# Mutating a nanobody against a molybdopterin synthase sulfur carrier subunit

Target, the molybdopterin synthase sulfur carrier subunit from Exophiala: MASSSDVANATTAASAAAGGTCTLLLFAAASAYTDAESLTLAAPTTLGAIFRTLDARFPGFLPKILASAAVTLNLEYVDVVFPEMGEAEGESENEERWERWQRDLEGWSVAVQVGDEVGIIPPVSSG

Starting binder, a nanobody (VHH) of 113 residues: DVQLVESGGGLVQPGGSLRLSCAASESIFSFNPMAWYRQGPGEQRELVAVIYPDLGPDYADSVKGRFTISRDNAKNMVYLLMSNLRPEDTAVYYCNRYRGGPWGQGTQVTVSS

The site on the target was mostly helical, taking in Ala10, Ala14, a stretch from Gly48 to Arg57, and another from Glu95 to Gln102. Strand residues Thr40 to Ala42 and loop residues Thr45 and Pro59 completed it. Numbering runs sequentially along each chain, without an antibody scheme.

All structures and outcomes here were computed rather than measured, and real binding may differ. Each variant was made from the running best, initially the starting binder, and compared with it.

## Tyr52Asp and Gly56Tyr

The variant with Tyr52Asp and Gly56Tyr in CDR2 was predicted to have greatly reduced affinity. Binder Tyr52 had rested against target Thr53, Ala56 and Arg57, while Gly56 only grazed target Ala13. The variant could not be placed reliably. Losing an aromatic surface or crowding the glycine position could each have been responsible.

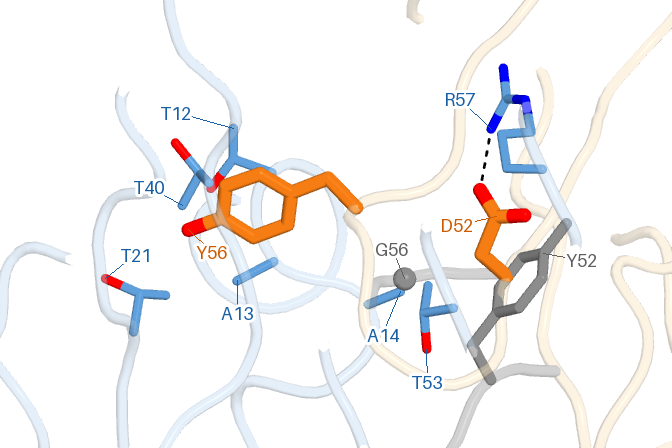
Tyr52Asp and Gly56Tyr near target Ala13, Thr53 and Arg57, with old side chains in gray, new ones in orange and target residues in blue. In every panel, a dashed line is a polar contact in that particular model; the description keeps to bonds found in a majority of the models.

## Phe31Leu

Judged against the running best, the Phe31Leu variant's modelled hold on the target was looser. In CDR1, Phe31 had spanned two helical stretches of the target, touching Gly48, Ala49 and Arg52 on one and Trp98, Glu99 and Gln102 on the other. Leucine kept only Ala49 and Gln102, and the binder shifted. Hydrophobicity alone apparently could not replace the broad, flat ring.

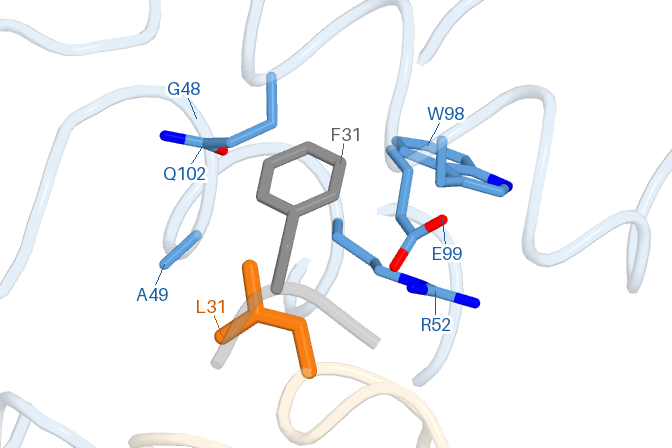
Phe31Leu among target Ala49, Arg52, Trp98 and Gln102.

## Ile28Arg and Asp54Phe

For the binder carrying Ile28Arg and Asp54Phe, the predicted association was strongly disfavored. Ile28 in CDR1 had no lasting target contact. Asp54 in CDR2 had hydrogen-bonded to target Thr45 and Thr53, with its backbone bonded to that of target Ala42. No dependable complex emerged. A phenyl ring cannot supply such side-chain hydrogen bonds, making it the likelier cause, though it was not tested alone.

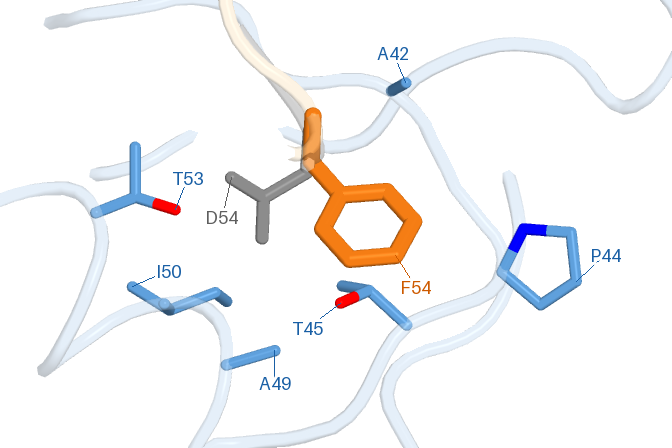
Asp54Phe beside target Ala42, Thr45 and Thr53.

## Pro57Val

With Pro57Val in CDR2, binding was predicted to be much poorer. Binder Pro57 had made no consistent contact with the target, yet the variant's position became uncertain, so contacts did not explain the result. Proline restricts the backbone and may have held the loop in shape for its neighbors.

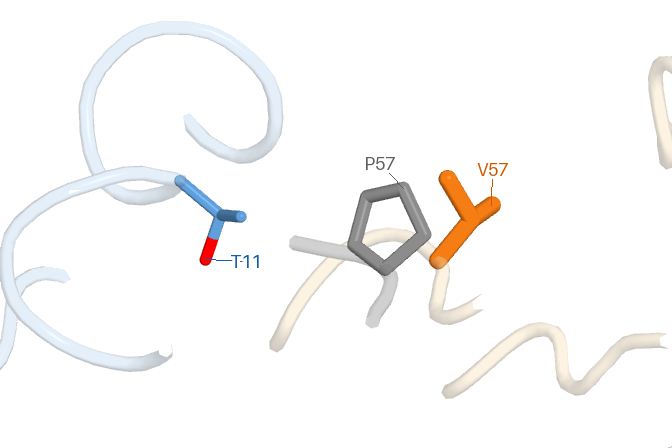
Pro57Val near target Thr11.

## Arg97Lys and Gly101His

Once the binder acquired Arg97Lys and Gly101His in CDR3, the modelled complex was more stable. Arg97 had lain against target Glu95 and formed a salt bridge with it. Lys97 still lay against Glu95 but paired its charge with target Glu99. Gly101 had just brushed Glu95, and His101 also lightly reached target Glu91 and Ser92.

Lysine kept a positive charge beside this acidic patch, perhaps with a better geometry, but neither mutation could be credited separately. Both were carried forward in the new running best.

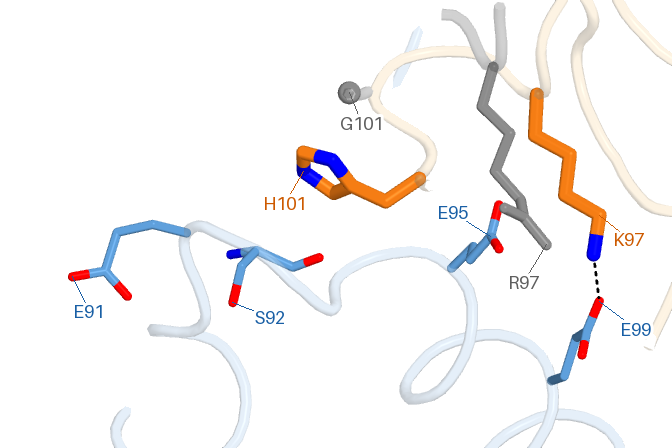
Arg97Lys and Gly101His with target Glu91, Ser92, Glu95 and Glu99.

## Pro33Val

In complex with the target, Pro33Val was computed to be roughly affinity-neutral. Valine sat against target Arg52 and Ala56, as this CDR1 proline had, although the binder moved. A compact nonpolar side chain seemed sufficient here. The running best kept Pro33.

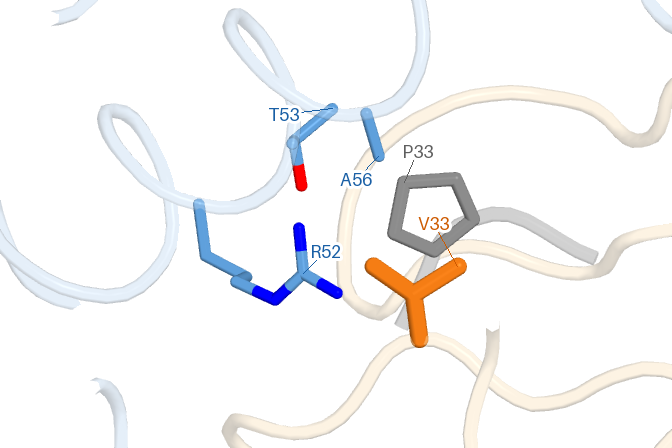
Pro33Val against target Arg52, Thr53 and Ala56.

## Leu55Val

The Leu55Val variant's predicted hold on the target was far looser than that of the running best. Leu55 in CDR2 had nestled among target Leu41, Thr53 and Arg57, between strand and helix. With valine, no clear binding arrangement was found. Being shorter and branched next to the backbone, it probably matched that space poorly.

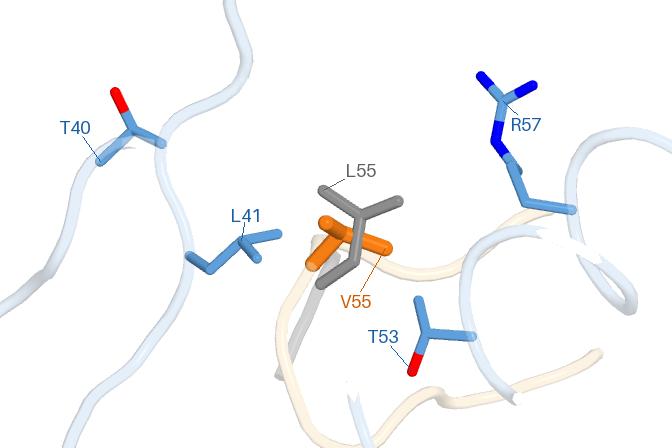
Leu55Val laid onto the earlier design's pose, near target Leu41, Thr53 and Arg57.

## Pro57Thr and His101Glu

With Pro57Thr and His101Glu, the modelled association was heavily disfavored relative to the running best. Binder Pro57 had no regular partner, and His101 had skimmed target Glu91, Ser92 and Glu95. The variant lacked a trustworthy placement. Glutamate may have been repelled by the acidic patch, but the earlier valine variant suggested that losing the proline could suffice.

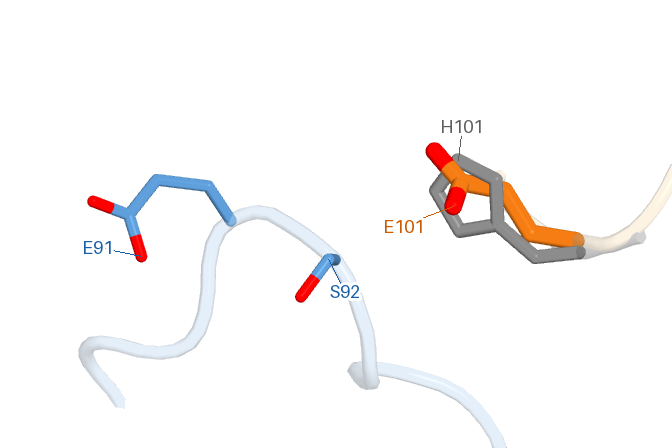
His101Glu laid onto the earlier design's pose, beside target Glu91 and Ser92.

## Ser30Leu and Tyr52Phe

When Ser30Leu and Tyr52Phe were made, expected binding was far poorer. Ser30 in CDR1 had only grazed target Ala49, whereas Tyr52 had covered target Thr53, Ala56 and Arg57. The complex was left unresolved. Phenylalanine preserved the ring and removed only the hydroxyl, for which no hydrogen bond had been seen, so the contacts gave no clear explanation. The added leucine could also have been the cause.

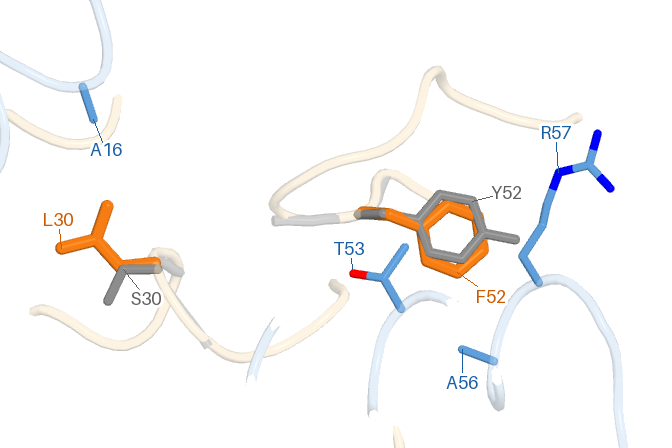
Tyr52Phe and Ser30Leu laid onto the earlier design's pose, with target Thr53, Ala56 and Arg57.

## Ser30Ala

With Ser30Ala, the complex was predicted to be about as stable as before. Alanine made the same glancing contact with target Ala49 as serine, suggesting that the hydroxyl contributed little. The mutation was not carried forward.

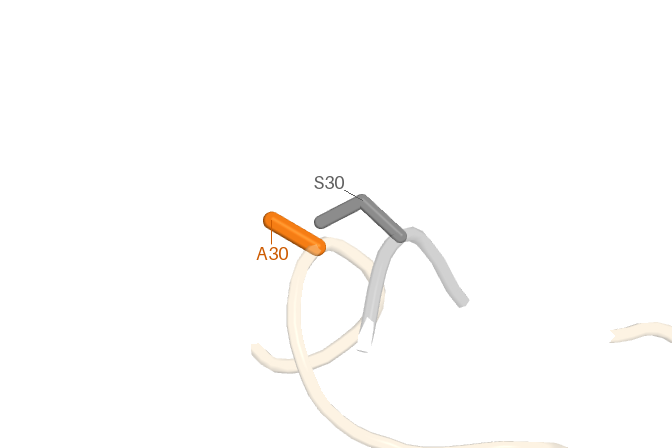
Ser30Ala, with no target residue close enough to be drawn.

## Asp54Thr

Asp54Thr was predicted to be an affinity-enhancing change. Binder Asp54 had leaned on target Ala42 and hydrogen-bonded to target Thr45 and Thr53. Thr54 preserved the backbone pairing with Ala42 and the bond to Thr53, and added a hydrogen bond to Thr53 involving the backbone. It gave up the bond to Thr45 and instead fitted against that residue and target Leu41.

Threonine offers both a hydroxyl and a methyl group, which plausibly suited this tight, partly nonpolar spot better than a charged carboxylate. This variant became the running best.

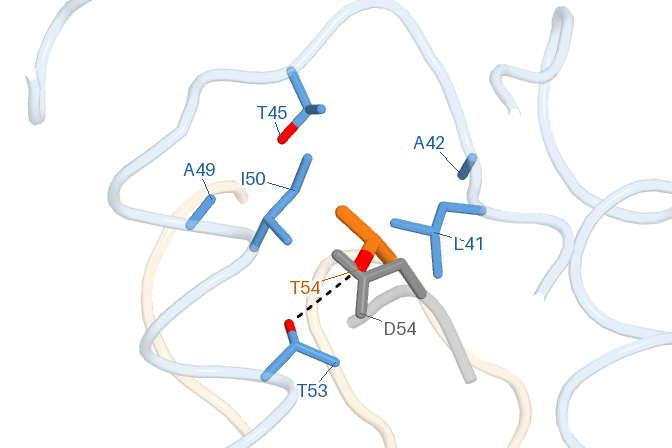
Asp54Thr among target Leu41, Ala42, Thr45 and Thr53.

## Leu55Tyr

Against the new running best, the Leu55Tyr variant's computed hold was much looser. The leucine had fitted against target Leu41, Thr53 and Arg57, and with tyrosine the binder had no well-defined position. Since smaller valine had also fared badly, this space appeared to select for leucine's size and shape.

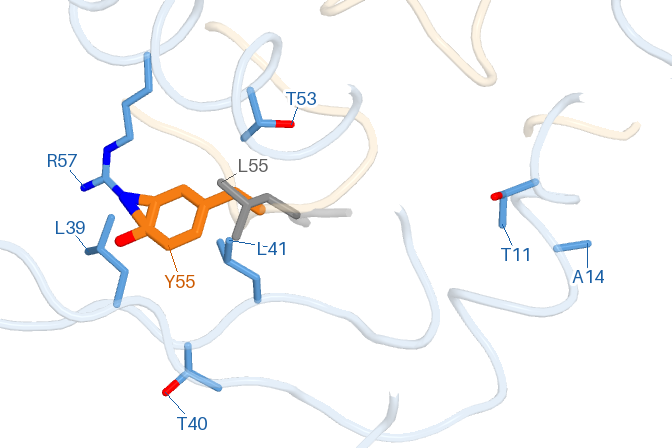
Leu55Tyr near target Leu41, Thr53 and Arg57.

## Asn32Tyr and Tyr52Trp

For the binder carrying Asn32Tyr and Tyr52Trp, association was predicted to be strongly disfavored. Asn32 in CDR1 had hydrogen-bonded to target Arg52, and binder Tyr52 had lain along the same helix. No reliable complex was obtained. Either larger side chain might have crowded the helix, and the asparagine's bond may have been lost, but these effects could not be separated.

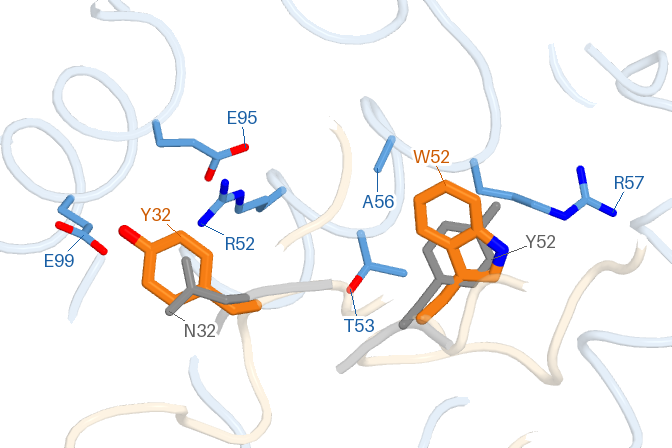
Tyr52Trp and Asn32Tyr laid onto the earlier design's pose, near target Arg52, Thr53, Ala56 and Arg57.

## Ser30Leu and Lys97Ala

With Ser30Leu and Lys97Ala, binding was expected to be much poorer, and the binder's placement was uncertain. Ser30 had been marginal to the interface, but Lys97 had contacted target Glu95 and formed a salt bridge with Glu99, which alanine cannot do. That loss was a plausible cause. However, Ser30Leu had now appeared in two variants with large predicted losses and could have contributed to both.

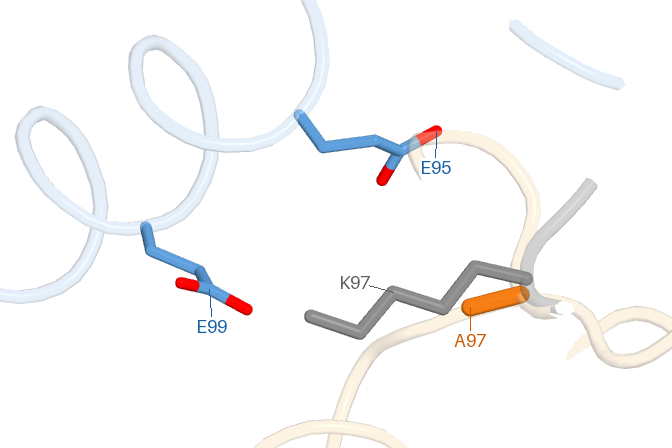
Lys97Ala laid onto the earlier design's pose, opposite target Glu95 and Glu99.

## Pro53Leu

After the binder acquired Pro53Leu in CDR2, the modelled complex was far less stable. Pro53 had only lightly touched target Ala42, Ala49 and Thr53, too little to explain why the variant had no settled orientation. Leucine may have been too bulky, or the proline may have positioned binder Tyr52 and Thr54 on either side.

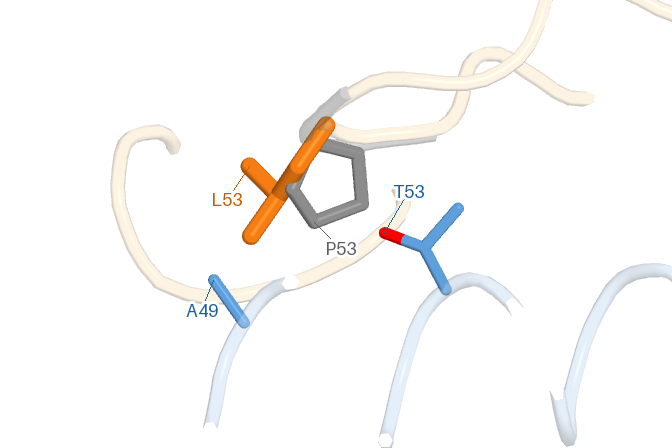
Pro53Leu laid onto the earlier design's pose, near target Ala49 and Thr53.

## Thr54Tyr

Thr54Tyr was computed to be a strongly affinity-reducing change. Threonine had fitted against target Leu41 and Thr45 while hydrogen-bonding to Ala42 and Thr53. The tyrosine variant could not be positioned with any certainty. Although tyrosine also has a hydroxyl, its ring was probably too large where the backbones approached so closely, consistent with the earlier phenylalanine variant.

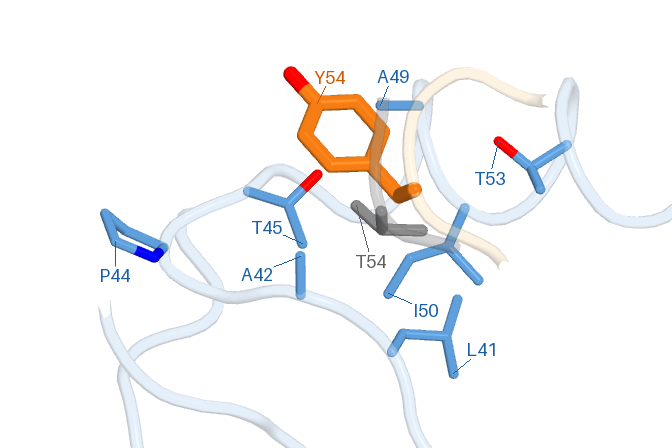
Thr54Tyr among target Leu41, Ala42, Thr45 and Thr53.

## Asp58Leu

The Asp58Leu variant's predicted hold was far looser than the running best's. Asp58 in CDR2 had rested against target Arg57 in a salt bridge, and without it no convincing complex formed in the model. Leucine is similar in shape but uncharged, so the lost charge pairing was the likely reason.

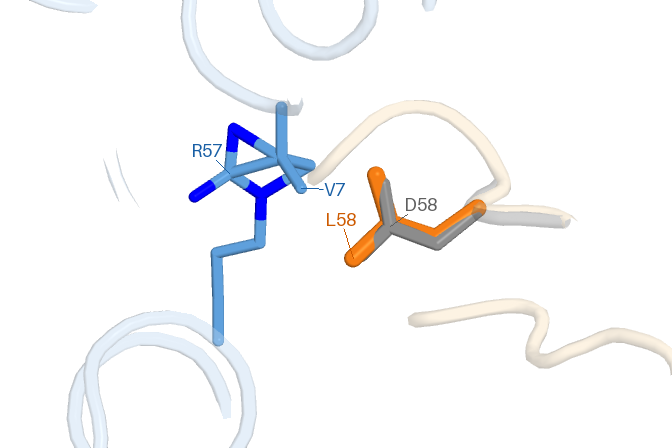
Asp58Leu laid onto the earlier design's pose, with target Val7 and Arg57.

## Ser30Asp and Gly56Met

For the binder carrying Ser30Asp and Gly56Met, the modelled association was about on par with the running best. Asp30 grazed target Ala49 as serine had. Gly56 had skimmed target Ala10 and Ala14, whereas Met56 lay against Ala13 and Ala14. Elsewhere, the backbone hydrogen bond between binder Thr54 and target Thr53 disappeared, possibly offsetting the added nonpolar contact. Neither mutation was kept.

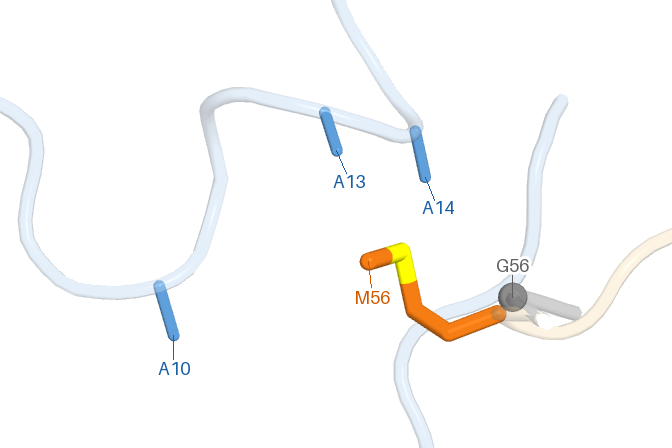
Gly56Met beside target Ala10, Ala13 and Ala14.

## The overall best design

The best design combined Asp54Thr, Arg97Lys and Gly101His. It was predicted to bind far better than the starting binder, with a confidently modelled interface.

Final sequence: DVQLVESGGGLVQPGGSLRLSCAASESIFSFNPMAWYRQGPGEQRELVAVIYPTLGPDYADSVKGRFTISRDNAKNMVYLLMSNLRPEDTAVYYCNKYRGHPWGQGTQVTVSS

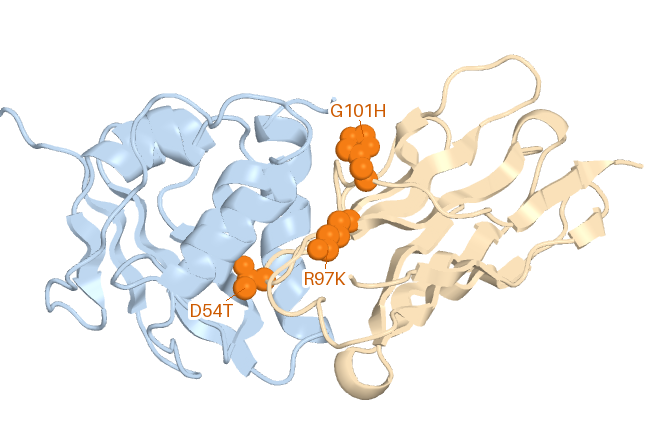
The whole final complex, with the target in pale blue, the binder in pale orange and side chains that differ from the start as orange spheres.

## What this target wants from a binder

The predictions favored a closely fitted CDR2: small, hydrogen-bonding threonine at 54 beside target Ala42 and Thr53, leucine at 55 against target Leu41, and aspartate at 58 facing target Arg57. They favored keeping Pro53 and Pro57, probably for loop shape. Tyr52 and the hydrogen-bonding Asn32 also seemed worth retaining, though neither was mutated alone.

In CDR1, they favored the aromatic Phe31 spanning target Arg52 and Trp98, with a compact nonpolar residue at 33. In CDR3, they favored Lys97 together with His101 facing the target's glutamates, while Tyr98, which contacted target Ala56, went untested. Position 30 tolerated small side chains, and 56 accepted methionine alongside Asp30, without predicted gain.

The predictions argued against aromatic bulk at 54 or 55, smaller side chains at 31 or 55, replacing the CDR2 prolines, and removing the charge at 58. Less certainly, they argued against leucine at 30, an uncharged residue at 97 and an acidic one at 101.